A nanobody against an IrrE N-terminal-like domain-containing protein

An arginine stood on one helix of our target, an IrrE N-terminal-like domain-containing protein, and formed hydrogen bonds with the CDR3 loop of the starting nanobody. The other binding loops, CDR1 and CDR2, lay against a largely hydrophobic helical surface. All the structures and binding effects here were computed, and none has been tested by experiment.

The target sequence was: MLKKTEQRPSFKSDAIQEYFERIIYQNKLTILHLHGSAYDPDVVNLNKRVIIINCNYETHFSYDFRVAHEIAHLLHQLSSSNYHRNYFAKVTIEKRAHIDAIQLLLDFYFADLTSQKWRWDNRFNFINTFGLGPLTHLVERLLTPIKKVCE

The starting nanobody was: QVQLVETGGGLVQPGGSLRLSCTASGFISIFSSLNWVRQAPGKGLEWLSRIILIAGTIKYADSVKGRFTISRDNAKNTLYLQMNSLQPDDTAVYFCARIPIGLNETPGAADSWGQGTQVTVSS

Structure prediction before any mutation:
Amino acid sequence: MLKKTEQRPSFKSDAIQEYFERIIYQNKLTILHLHGSAYDPDVVNLNKRVIIINCNYETHFSYDFRVAHEIAHLLHQLSSSNYHRNYFAKVTIEKRAHIDAIQLLLDFYFADLTSQKWRWDNRFNFINTFGLGPLTHLVERLLTPIKKVCE
Amino acid sequence: QVQLVETGGGLVQPGGSLRLSCTASGFISIFSSLNWVRQAPGKGLEWLSRIILIAGTIKYADSVKGRFTISRDNAKNTLYLQMNSLQPDDTAVYFCARIPIGLNETPGAADSWGQGTQVTVSS
């Protein structure tokens, strides 16, 4: 079975490109693009504060989600003094990175929509835009408000 | 576990200015917004403004746009609200609140609140 992967970075005034450029600038990060093997995933380099996107990486996730995901990884690792080596810590970090990446994309996509009802009604448009089908349950959880009694 | 503390409230005359501070202590994820919300006597909560920490993007309610300015000092982990041209109907308790990003439209989405600081505008 053949996978189709198309990565077309926007070099023009793309609203999401401007959104990411602001985040990268505010956090003193650098984004680099390279052409690795089809199986080399995107990575971060903590020491150099660099996000490295492999333009040849075969994946179902959109370019924009991949950028958001690596931003989340880099910024979480920069804020931690303890390195995570155990299995459960690694699973928790990946779940957190997915949540944070989706939240970045939600902030961008629904910036002008204030109604939770309208955000819910448009959730599949959001999911399709960013290739988030495998994470549909997580997107739906993040769009559902949690009411809390303050203690 | 973030703790938010507001300071800078007080009594001010109509037309005056006041600067509120919200200092966050403990861990606060940069995937959060910090928001200013107020409650006037006998009224419900009114959302005023927010800054999304990771992106630095700012939004204001129409009722305060042009008069209030939100800003942040990253080194001090402090959010400011500069309030100008204050009028008696700006009298309220002002709160700082954290909302996870993507859920930034109502006070009901806040998961952390400060104790509030009183602002009184009267002659």

Residues are numbered sequentially along each chain, without an antibody numbering scheme. Each round made one mutation in the template, meaning the best design up to that point.

Round one changed the binder's Phe31 to His in CDR1. The phenyl ring had rested on the target's Ala72, His76, Asp100 and Leu104. According to the prediction, the variant bound far worse than the template, which was kept. No reliable bound arrangement emerged, but a smaller, polar ring may have been a poor partner for alanine and leucine.

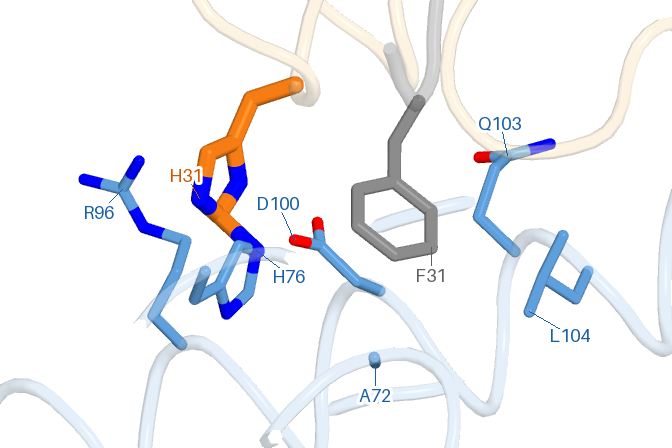
Phe31 to His, with the old side chain gray, the new one orange, and target residues including Ala72, His76, Asp100 and Leu104 blue. The close-ups each come from a single predicted structure, whose polar contacts are dashed; only those that persist from model to model count as bonds in the text.

Round two changed Leu103 to Gln in the binder's CDR3, where leucine only grazed the target's Arg119 and Leu142. With this mutation, binding was expected to be comparable, and the template stayed. Glutamine made the same glancing contacts, so presumably little was gained or lost.

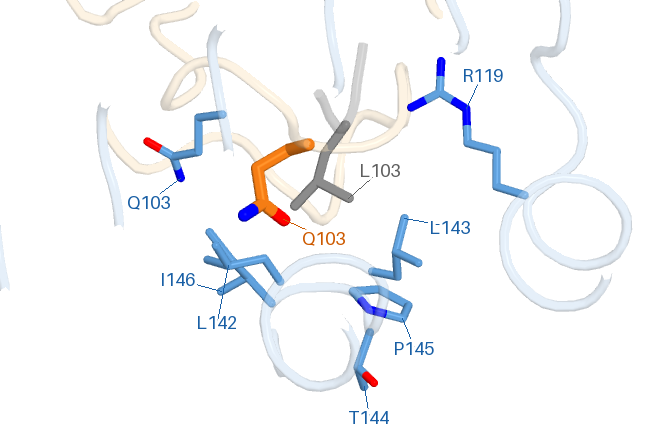
Leu103 to Gln, near the target's Arg119 and Leu142.

In round three, Glu105 to Pro replaced a CDR3 residue that brushed the target's Thr114 and Arg119. The binder bearing proline was predicted to engage more tightly, and it became the template. Proline made no lasting target contact, so contacts did not explain the gain. Its ring restricts the backbone and may have steadied the loop.

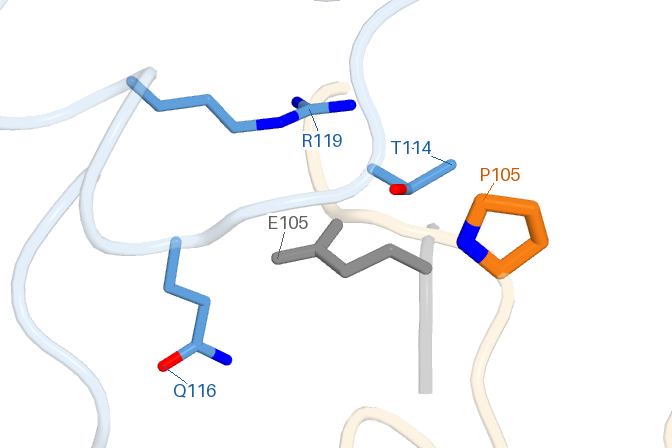
Glu105 to Pro, beside the target's Thr114, Gln116 and Arg119.

Round four changed the binder's Phe31 to Asn, removing the ring from the target's Ala72, Asp100 and Leu104. The computed verdict was reduced binding, so phenylalanine stayed. Asparagine hydrogen-bonded to the target's Asp100 and Gln103, but the nanobody shifted, and its Lys59 lost a hydrogen bond to the backbone of target Ala111. The new polar contacts apparently did not repay those losses.

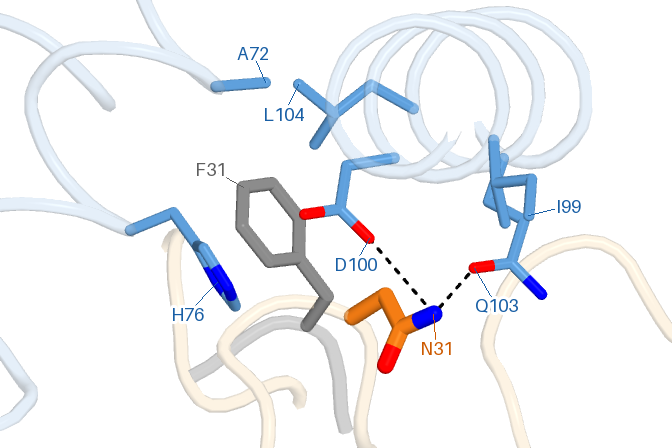
Phe31 to Asn, with the target's Asp100, Gln103 and Leu104.

Round five changed Gly102 to Phe in CDR3, where the glycine backbone hydrogen-bonded to the target's Arg119. The variant was predicted to bind far worse and was set aside. It could not be placed on the target with confidence. Glycine takes little room and allows unusual backbone angles, and either property might have mattered.

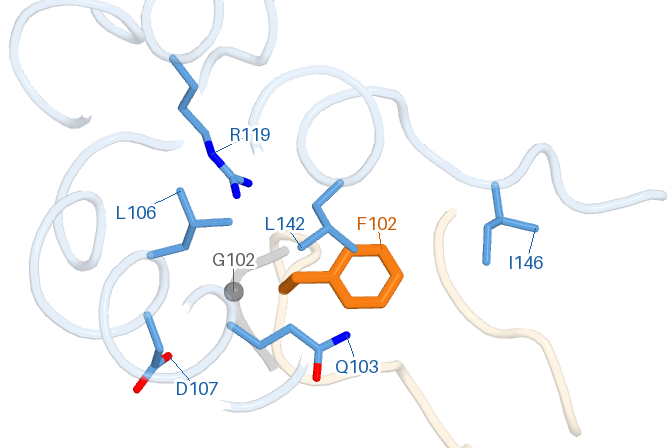
Gly102 to Phe, among the target's Gln103, Leu106 and Arg119.

In round six, Phe31 to Tyr added a hydroxyl to the binder ring lying on the target's Ala72, Asp100 and Leu104. With that addition, binding was expected to be poorer, and the template was retained. Tyrosine kept Asp100 and Leu104 but lost Ala72, although binder Asn104 gained contact with target Gln116. The hydroxyl may have kept the ring from seating as before.

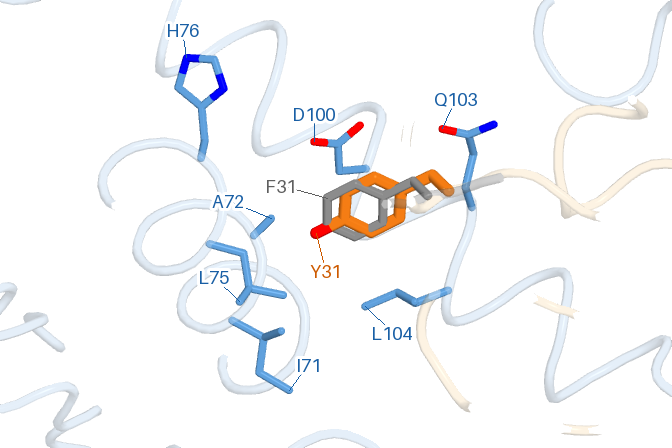
Phe31 to Tyr, with the target's Ala72, Asp100 and Leu104.

Round seven cut the binder's Phe31 to Ala, leaving a methyl group in place of the ring that met those same target residues. In the model, this binder engaged about as tightly as the template and was not adopted. The nanobody had moved, setting alanine against the target's Asp100 and Gln103. Binder Phe27, Ser29 and Ile30 picked up target Arg96, Asp100 and Ala72, respectively, while binder Thr57, Lys59 and Asn104 lost contacts. The rest of CDR1 seemed to compensate for the missing ring, so an even outcome concealed a different interface.

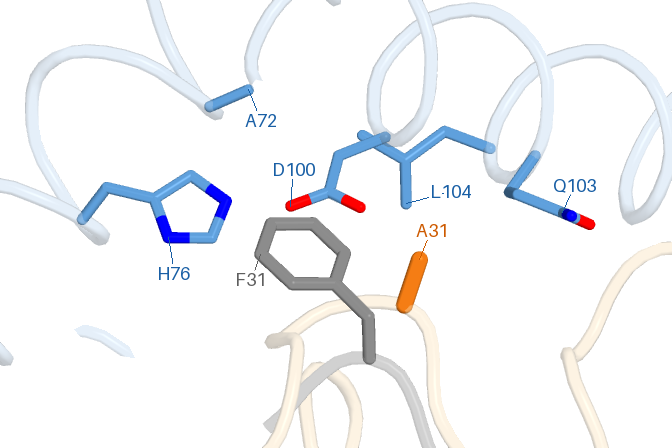
Phe31 to Ala, near the target's Ala72, Asp100 and Gln103.

Round eight changed the binder's Phe31 to Pro, again taking the phenyl ring off the target's Ala72, Asp100 and Leu104. The predicted verdict was greatly reduced binding, and the template stood. There was no dependable complex to inspect. Proline may have both removed the packing and hindered the adjustment that alanine allowed.

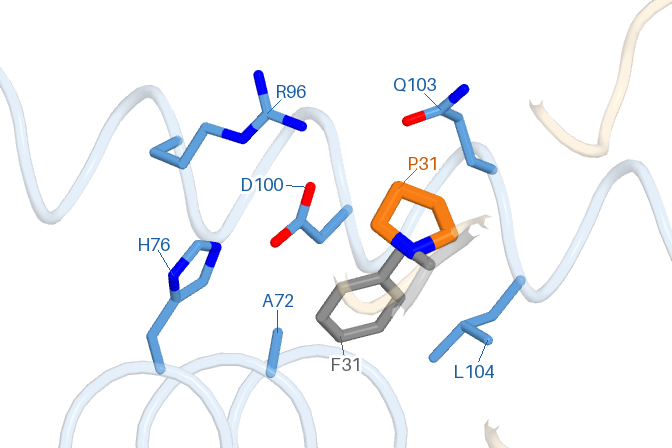
Phe31 to Pro, with the target's Ala72, His76, Asp100 and Leu104.

Round nine changed the binder's Gly102 to Tyr, at the backbone link to target Arg119. According to the prediction, this variant bound far worse, so glycine remained. As with phenylalanine, no convincing placement was found, which suggested that this part of the loop tolerated large rings poorly.

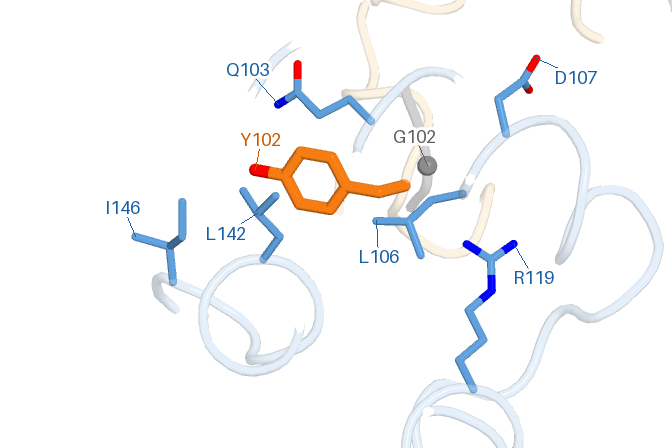
Gly102 to Tyr, among the target's Gln103, Leu106 and Arg119.

Round ten repeated the binder's Leu103 to Gln, now in the template carrying Pro105. Leucine still only skimmed the target's Arg119 and Leu142. This time binding was expected to be better, and the mutation was carried forward. Glutamine hydrogen-bonded to the backbone of Leu142, which a leucine side chain cannot do. Perhaps the nearby proline positioned the loop so that the amide could reach.

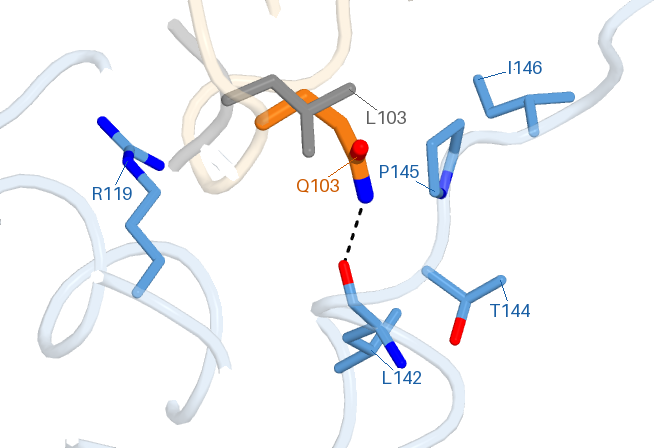
Leu103 to Gln, with the target's Arg119, Leu142 and Ile146.

Round eleven changed the binder's Phe31 to Leu, where the ring now covered the target's Ala72, Leu75, Asp100 and Leu104. The binder bearing leucine was predicted to engage far less tightly and was dropped. Leucine retained only Asp100 and Leu104, and binder Ile30 also lost target Leu75. Despite a new backbone hydrogen bond from binder Gln103 to target Arg119, hydrophobic character alone seemed unable to replace the ring's reach and flat shape.

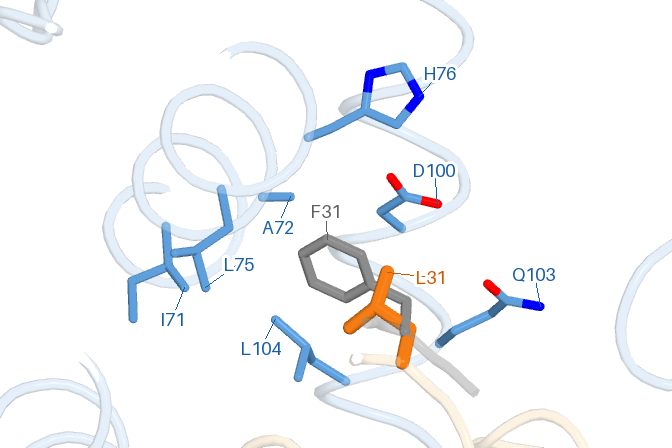
Phe31 to Leu, with the target's Ala72, Leu75, Asp100 and Leu104.

In round twelve, Gly102 to His put an imidazole on the binder residue whose backbone bonded to target Arg119. The modeled verdict was much weaker binding, leaving the template unchanged. Histidine kept that bond, hydrogen-bonded to target Gln103 and also touched target Leu106 and Leu142. However, binder Thr57, Gln103 and Asn104 lost their respective contacts with target Arg22, Leu142 and Arg119. Making room for the ring probably cost more elsewhere than it earned locally.

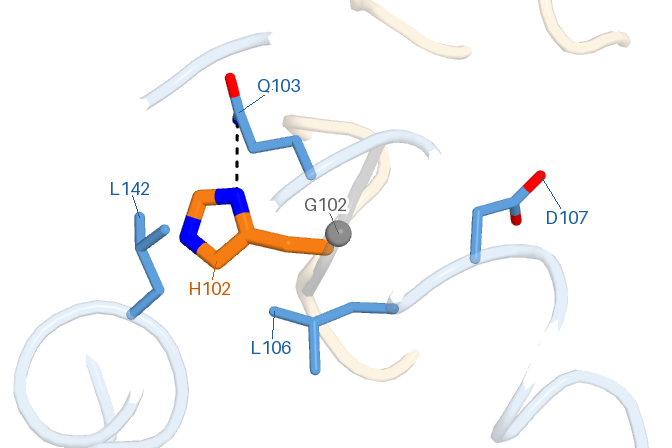
Gly102 to His, among the target's Gln103, Leu106 and Leu142.

Round thirteen shortened Ile54 to Val in the binder's CDR2. Isoleucine lay against the target's Ile23, Leu75 and Leu104, and its backbone hydrogen-bonded to target Asn27. The prediction had the variant binding much like the template, which was kept. Valine preserved the Ile23 and Asn27 contacts while losing both leucines, suggesting that the extra reach contributed little.

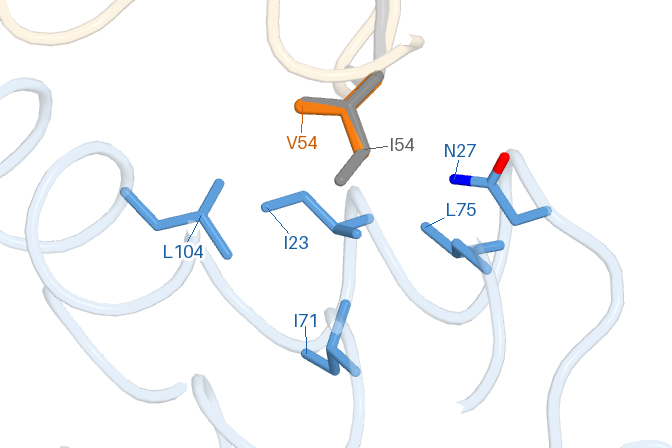
Ile54 to Val, with the target's Ile23, Asn27, Leu75 and Leu104.

Round fourteen changed the binder's Gln103 to Tyr, replacing the residue bonded to the backbone of target Leu142. With tyrosine there, binding was expected to be poorer, so glutamine stayed. The ring leaned on the target's Leu142 and Ile146, but the hydrogen bond disappeared. Added packing was apparently worth less than that polar link.

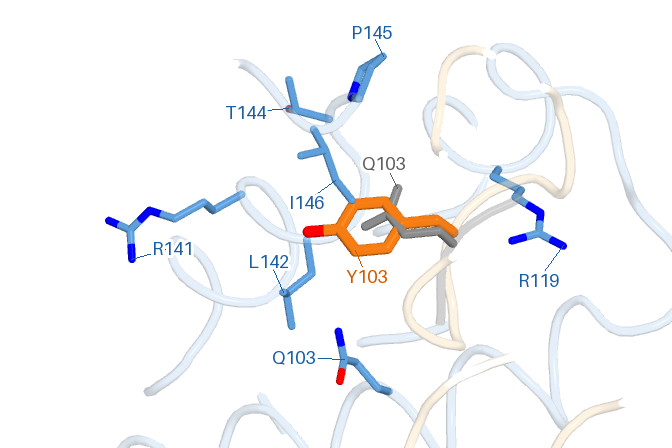
Binder Gln103 to Tyr, near the target's Leu142 and Ile146.

Round fifteen changed Asn104 to Asp in CDR3. Asparagine hydrogen-bonded to the backbone of target Thr114 and rested against both that residue and target Arg119. The binder bearing aspartate was predicted to engage far less tightly and was discarded. Aspartate touched the target's Thr114, Ser115 and Gln116, bonded to the Gln116 backbone, and formed no salt bridge with Arg119. Leaving the arginine and bringing an unpaired charge to the interface may both have hurt.

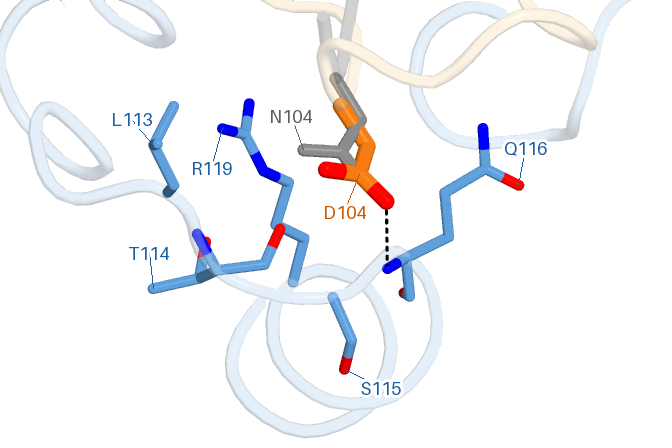
Asn104 to Asp, beside the target's Thr114, Ser115, Gln116 and Arg119.

Round sixteen changed the binder's Asn104 to Pro, at the same contacts with the target's Thr114 and Arg119. The computed verdict was improved binding, and this became the template. Proline nestled against both residues without the hydrogen bond, while binder Ile101 lost contact with target Leu104. An uncharged ring that preserved the packing and stiffened the loop plausibly outweighed those losses.

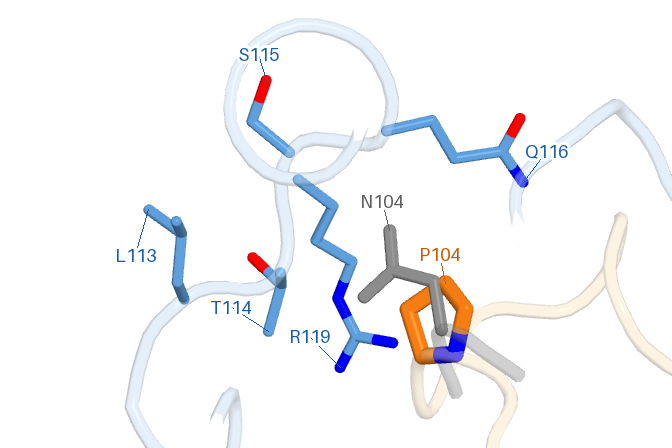
Asn104 to Pro, beside the target's Thr114 and Arg119.

The best design overall therefore carried Leu103 to Gln, Asn104 to Pro and Glu105 to Pro, all in CDR3. It was predicted to bind far better than the start, and its interface was modeled with confidence.

Its sequence was: QVQLVETGGGLVQPGGSLRLSCTASGFISIFSSLNWVRQAPGKGLEWLSRIILIAGTIKYADSVKGRFTISRDNAKNTLYLQMNSLQPDDTAVYFCARIPIGQPPTPGAADSWGQGTQVTVSS

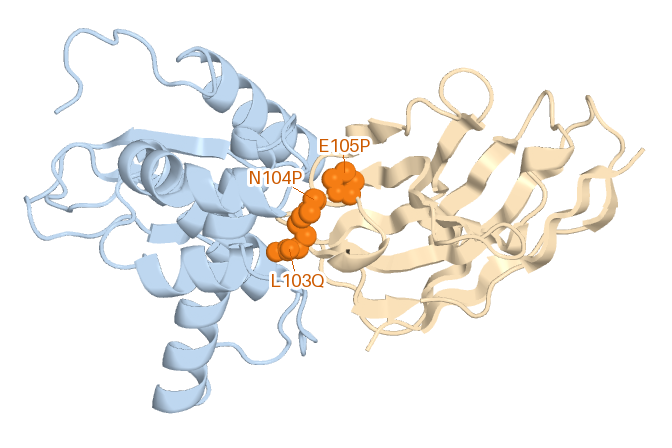
The whole final complex, with the target pale blue, the binder pale orange and the side chains that differ from the start as orange spheres.

So what did this target want from a binder? In CDR1, the predictions favored phenylalanine at position 31, spread across the target's Ala72, Leu75, His76, Asp100 and Leu104. Only alanine matched it, by way of a shifted interface. In CDR2, either isoleucine or valine served at position 54 against target Ile23. The final model also had a salt bridge from binder Arg50 to target Asp107 and a hydrogen bond from binder Lys59 to target Ala111, though neither position was varied.

In CDR3, the predictions favored glycine at 102, its backbone bonded to the target's Gln103 and Arg119, then glutamine at 103 to reach the backbone of target Leu142, and prolines at 104 and 105 against target Thr114. They argued against polar residues, leucine or proline at binder position 31, aromatic rings at 102, tyrosine at 103 and aspartate at 104.